Researcher: The target is a cytochrome c from Gammaproteobacteria: MNKILTLVLTLFGTVLAPTTAWSKDDPAAGAQLYTVHCTACHGANRAGIPPTFPALTDVAKRLQPAQIKEKISKGGGLMPPFSQLSAQEIDNLASYLAK

The starting binder is a nanobody: QVQLVESGGGLVQAGGSLRLSCAASGRTSSILTMGWFRQAPGKEREFVAVVRVSTGSTDYAHSVKGRFTISRDNAKNTVYLQMNSLKPEDTAVYYCAVVTLRSDGGRGLYWGQGTQVTVSS

Where do they meet?

Modeller: Mostly on the target's loops. Numbering runs sequentially along each chain, without an antibody scheme. The binder's CDR3 residues Val99, Arg107 and Leu109 gather around target Ile49. Framework residues Phe37, Arg45 and Phe47 meet target Leu78, with Phe47 extending along Met79 to Pro81. Binder Thr33 touches target Ala40, while binder Asp59 and Lys65 hydrogen-bond to target Gln84 and Ser83, respectively. All structures and binding effects here are computed predictions rather than laboratory measurements.

Researcher: What does L109A do in the binder's CDR3?

Modeller: It is predicted to diminish binding. Leu109 lies against target Ile49, Thr52 and Phe53, whereas the alanine variant has no reliable placement. A methyl group probably covers too little of this largely hydrophobic patch.

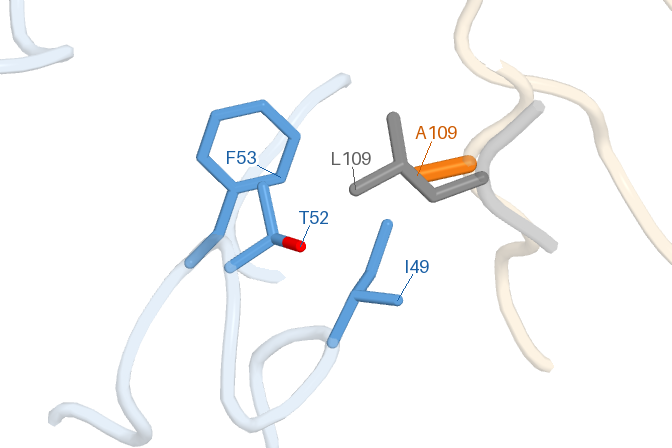
L109A beside target Ile49, Thr52 and Phe53, with the old side chain gray, the new one orange and target residues blue. Each close-up shows one of several predicted models, with close polar atoms joined by dashes; the text counts only contacts that most of the models share.

Researcher: And L109Q?

Modeller: That also ranks worse than the start, and its binding position is uncertain. Glutamine keeps roughly leucine's size but brings a polar amide toward target Ile49 and Phe53, suggesting that bulk alone is not enough.

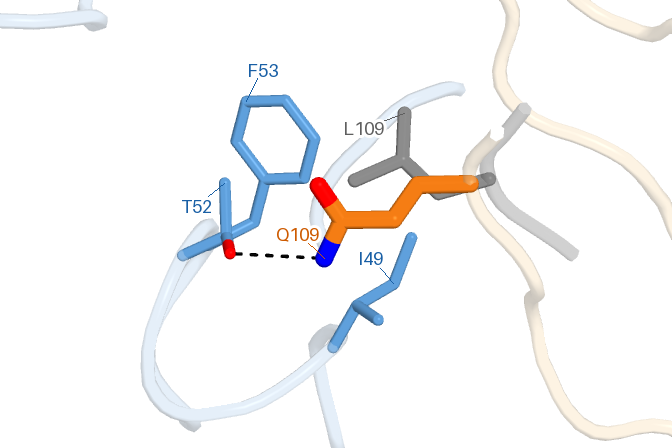
L109Q with target Ile49, Thr52 and Phe53.

Researcher: How does V99K fare?

Modeller: Predicted affinity falls. Val99 touches target Ile49, and no dependable complex emerges with lysine. A long, charged side chain may be hard to accommodate against that nonpolar surface.

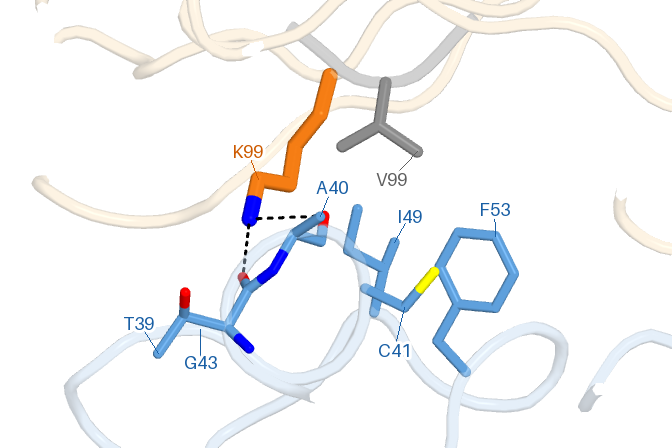
V99K near target Ala40, Cys41, Ile49 and Phe53.

Researcher: What about R107H?

Modeller: It is predicted to be tolerated, ranking about level with the start. Histidine keeps arginine's contact with target Ile49 and adds Gly43, while binder Arg52 comes against target Ala40. These additions bring no clear benefit, so the mutation is not kept.

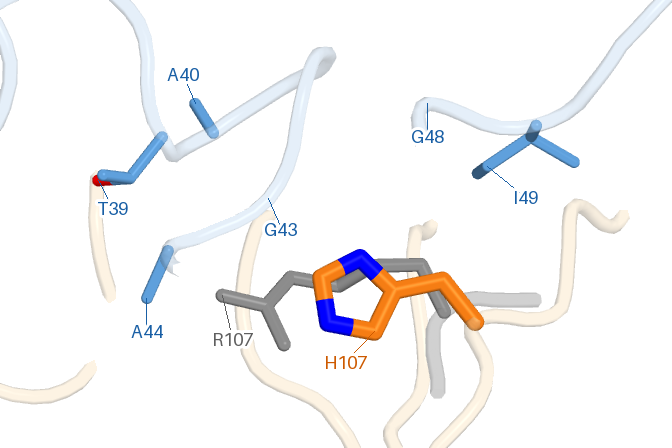
R107H with target Ala40, Gly43 and Ile49.

Researcher: What happens with D59K+L109E?

Modeller: The pair is inferior by the score. It replaces both the CDR2 aspartate bonded to target Gln84 and the leucine on the Ile49 patch, and the new contacts are unresolved. Either the charge reversal or a carboxylate on a hydrophobic surface could be responsible.

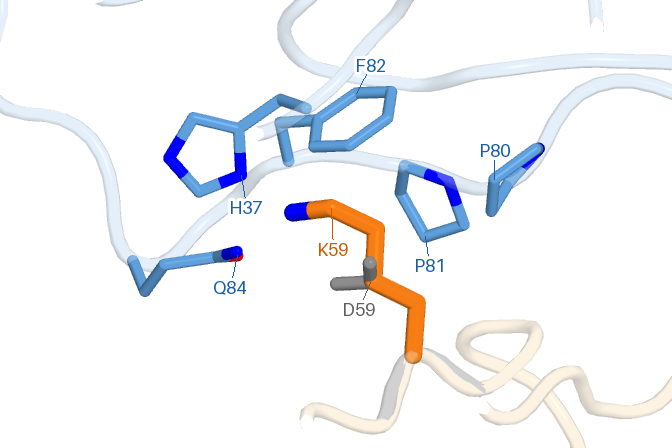
D59K, with the variant laid onto the earlier design's pose, near target His37, Pro80 and Gln84.

Researcher: And D59G+L109R at the same positions?

Modeller: This variant ranks worse too, and cannot be placed with confidence. Glycine has no side chain to bond with target Gln84, and arginine brings charge where leucine meets target Phe53. Their effects cannot be separated.

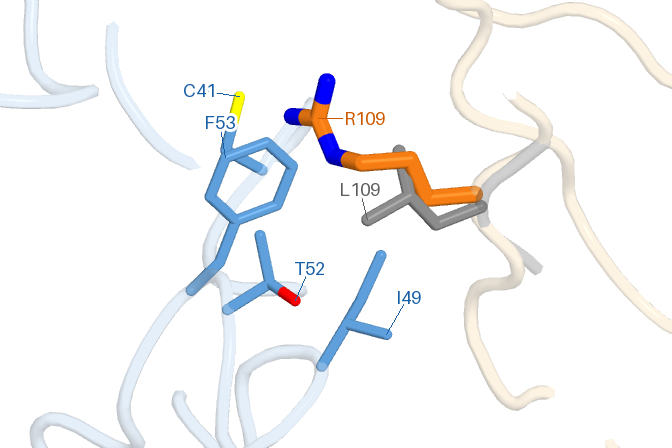
L109R, with the variant overlaid on the earlier design's pose, beside target Ile49, Thr52 and Phe53.

Researcher: What does R107F do?

Modeller: It is predicted to be damaging. Arg107 rests on target Ile49, which might seem a natural partner for phenylalanine, yet no convincing arrangement results. The rigid ring may fit poorly.

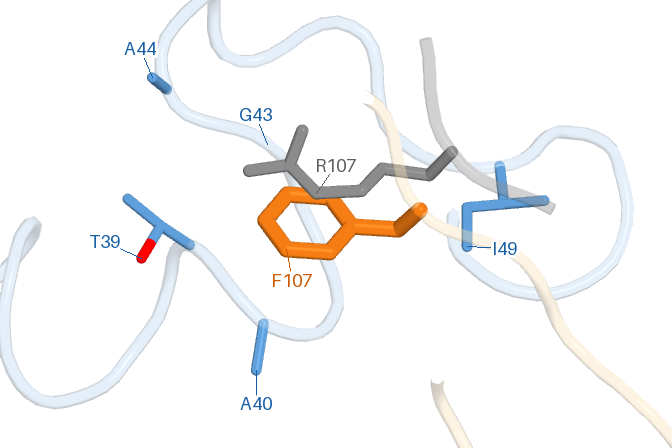
R107F near target Thr39, Gly43 and Ile49.

Researcher: How about V99T?

Modeller: Predicted affinity rises, and this becomes the working design. Where valine touches target Ile49, threonine hydrogen-bonds to the backbone of target Ala40 and contacts Phe53. Threonine has nearly valine's shape, with a hydroxyl replacing one methyl, so it probably satisfies a backbone polar group without needing extra room.

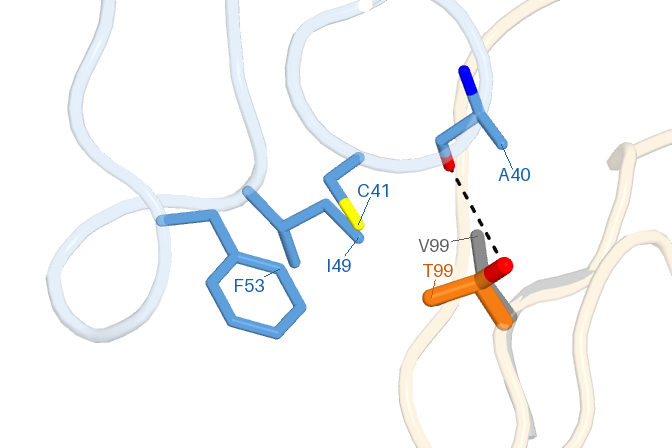
V99T with target Ala40, Cys41, Ile49 and Phe53.

Researcher: What does L32I do in CDR1?

Modeller: It ranks far worse than the working design. There Leu32 contacts target Ala40, but the isoleucine variant has no trustworthy pose. Branching closer to the backbone might disturb the loop, though that contact alone does not explain so large a loss.

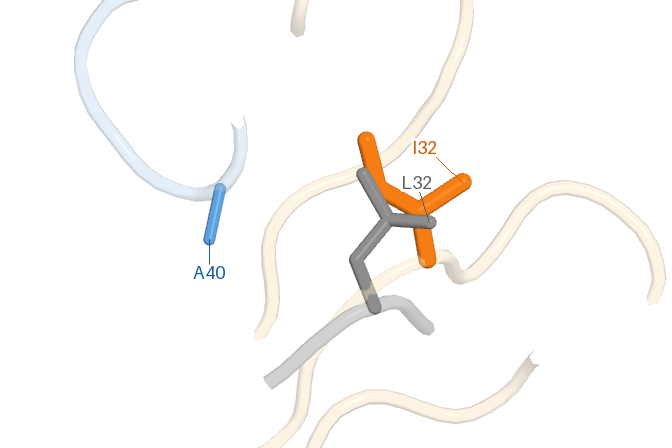
L32I beside target Ala40.

Researcher: And R107L?

Modeller: It is predicted to boost binding, and joins V99T in the working design. With Thr99 present, Arg107 hydrogen-bonds to the backbone of target Thr39 and touches Gly43 and Ile49. Leucine gives up the bond, keeps the other contacts and adds target Cys41. A compact hydrophobic fit seems to outweigh the lost bond.

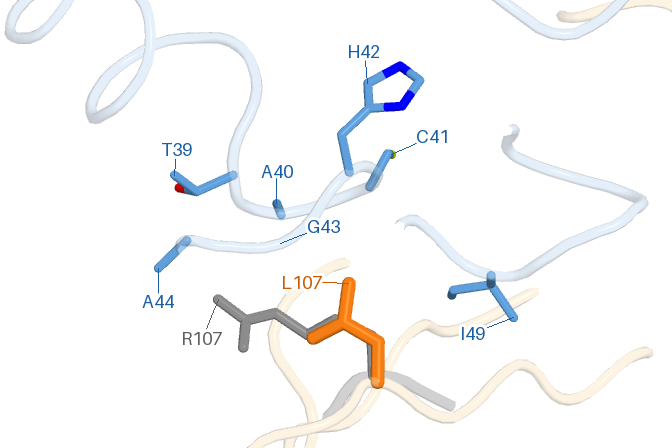
R107L with target Thr39, Cys41, Gly43 and Ile49.

Researcher: What comes of T99V+L109P?

Modeller: Predicted affinity falls sharply, with no clear binding geometry. Returning to valine removes the hydroxyl bonded to target Ala40, while proline replaces the leucine on target Ile49, Thr52 and Phe53 and constrains the CDR3 backbone. Both plausibly contribute.

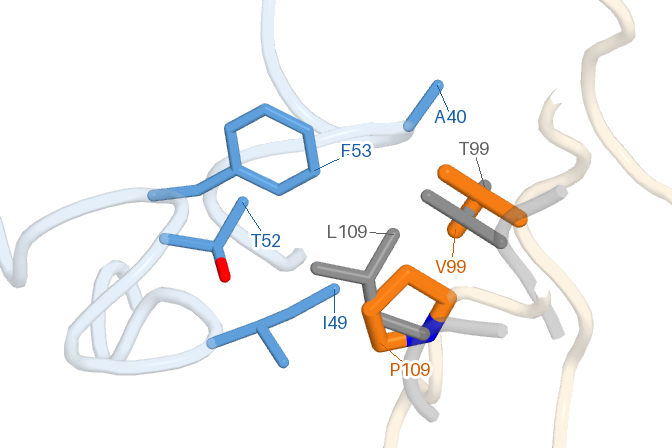
T99V+L109P near target Ala40, Ile49, Thr52 and Phe53.

Researcher: How does L101I compare?

Modeller: Its rank is essentially unchanged, and the working design keeps Leu101. Neither residue makes a consistent target contact from this CDR3 position, which probably explains the indifference.

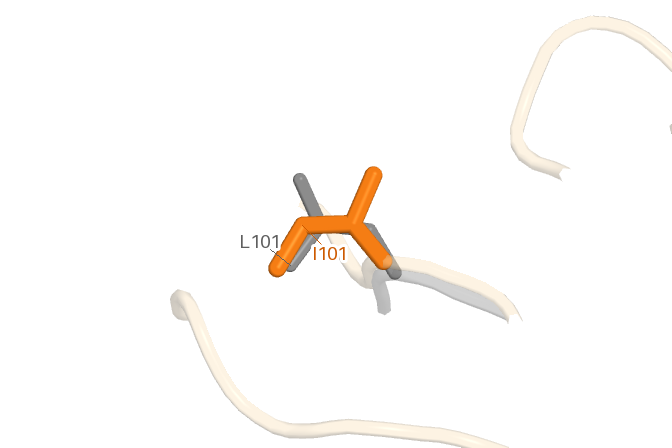
L101I, with no target residue close enough to be drawn.

Researcher: What about L107F?

Modeller: It is far inferior by the score. Leucine's contacts with target Cys41, Gly43 and Ile49 give way to an uncertain placement. Since both side chains are hydrophobic, size or shape is the likely problem, as with R107F.

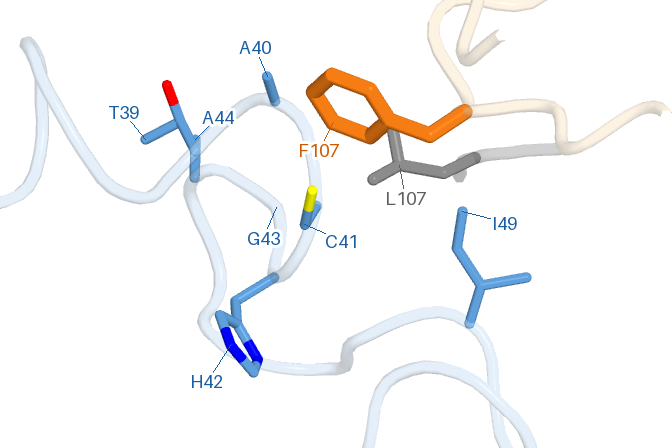
L107F beside target Cys41, Gly43 and Ile49.

Researcher: And R52S+L109R?

Modeller: Together they are predicted to diminish binding greatly. In the working design, CDR2 residue Arg52 hydrogen-bonds to the backbone of target His37. Serine is probably too short to reach, and arginine at 109 again brings charge to the target's Ile49 patch. The variant has no reliable pose, and neither mutation can be blamed alone.

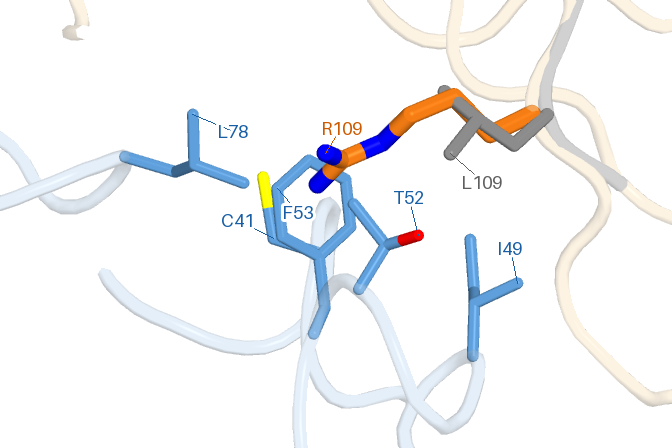
L109R, with the variant superimposed on the earlier design's pose, near target Ile49, Phe53 and Leu78.

Researcher: What does R52P do by itself?

Modeller: It ranks worse. Proline loses the bond to target His37 and makes no lasting target contact. Binder Asp59, which in the working design leans on target Pro80, loses that contact too. Proline cannot donate a hydrogen bond, and it may also shift CDR2.

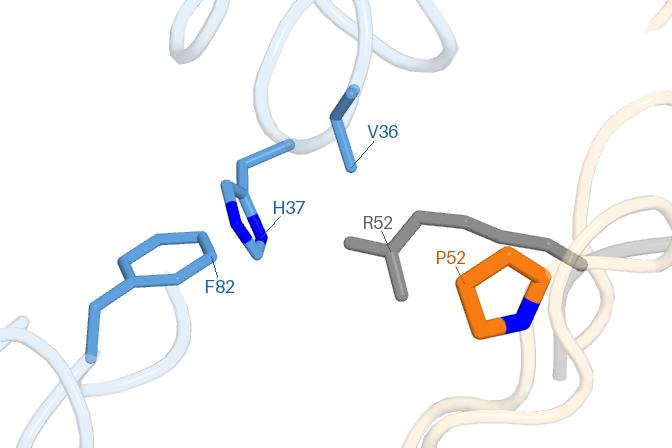
R52P with target Val36, His37 and Phe82.

Researcher: How does T33Y fare in CDR1?

Modeller: It is predicted to be severely damaging. Thr33 only grazes target Ala40, whereas tyrosine presses on Thr39 and Ala40 and hydrogen-bonds to Thr39. However, binder Arg52 loses its bond to target His37, and binder Asp59 leaves target Pro80. The large ring may win local contacts by displacing CDR2 from the target.

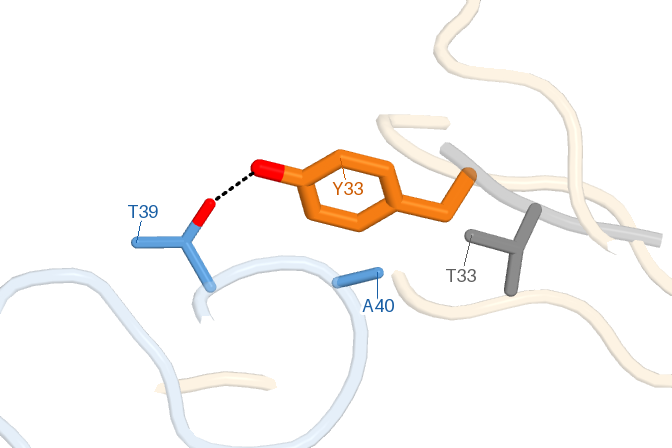
T33Y beside target Thr39 and Ala40.

Researcher: What about L107Y?

Modeller: Predicted affinity falls steeply. Leucine fits against target Cys41, Gly43 and Ile49, but tyrosine's contacts cannot be established. Together with the phenylalanine variants, this suggests that six-membered rings fit badly here, although histidine's smaller ring is tolerated in the starting design.

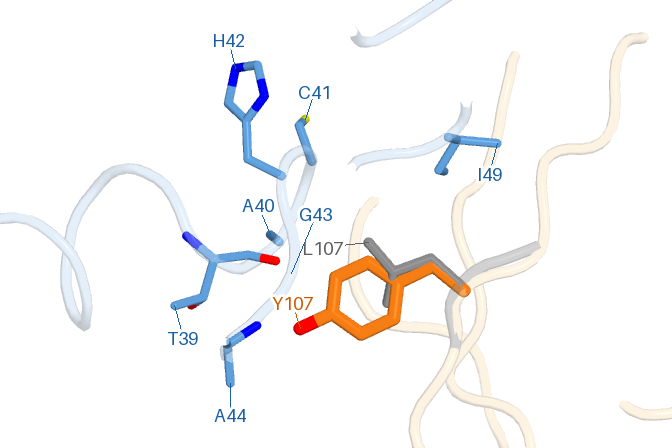
L107Y, laid onto the earlier design's pose, near target Cys41, Gly43 and Ile49.

Researcher: And R52Y+D59Y?

Modeller: The pair is superior by the score and enters the working design. Tyr52 keeps the hydrogen bond to the backbone of target His37 and also rests against that residue. Tyr59 trades aspartate's contact with target Pro80 for a hydrogen bond to His37 and contacts with Phe82 and Gln84. Binder Leu107 additionally reaches target His42. Tyrosine's ring and hydroxyl seem to suit this mixed aromatic and polar surface, but neither mutation appears alone, so the credit belongs to the pair.

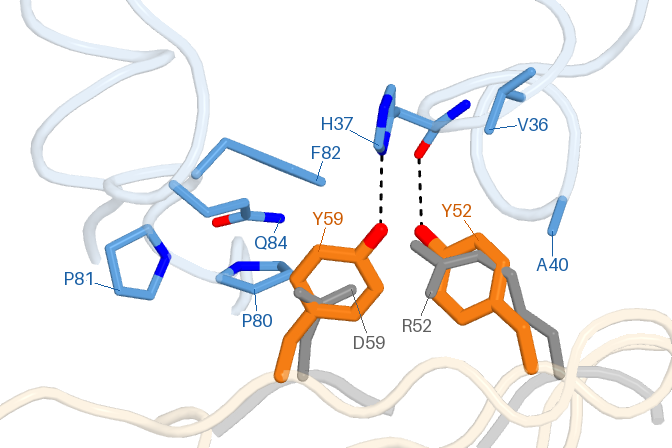
R52Y+D59Y with target His37, Pro80, Phe82 and Gln84.

Researcher: Which design is best overall?

Modeller: The one carrying R52Y+D59Y+V99T+R107L. It ranks far better than the start, and its interface is predicted with moderate confidence. Its sequence is: QVQLVESGGGLVQAGGSLRLSCAASGRTSSILTMGWFRQAPGKEREFVAVVYVSTGSTYYAHSVKGRFTISRDNAKNTVYLQMNSLKPEDTAVYYCAVTTLRSDGGLGLYWGQGTQVTVSS

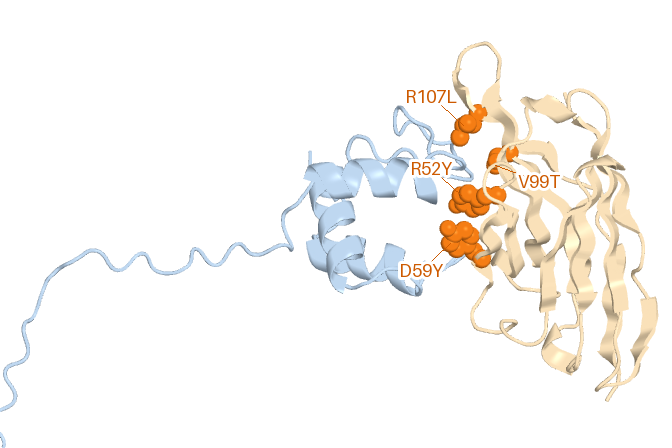
The whole final complex, with the target pale blue, the binder pale orange and the side chains changed by R52Y+D59Y+V99T+R107L as orange spheres.

Researcher: What does this target want from a binder?

Modeller: The predictions favor leucines at binder positions 107 and 109, both on target Ile49, with the first covering Cys41 to Gly43 and the second Thr52 and Phe53. Beside target Ala40, they favor leucine at 32 and a small hydrogen-bonding threonine at 99. Around target His37 and Phe82, they favor tyrosines at 52 and 59 together.

The framework supplies the remaining contacts. Binder Phe37, Arg45 and Phe47 surround target Leu78, Phe47 forms a backbone hydrogen bond with target Gly77, and binder His62 meets target Pro81. No variant probes these positions, so their preferences are unknown.

The predictions argue against a small or polar residue at 109, lysine at 99, phenylalanine or tyrosine at 107, isoleucine at 32 and proline at 52. Charge or proline at 109 also looks unfavorable, though these appear only in paired mutations. They also disfavor tyrosine at 33, where new contacts come at the expense of existing ones.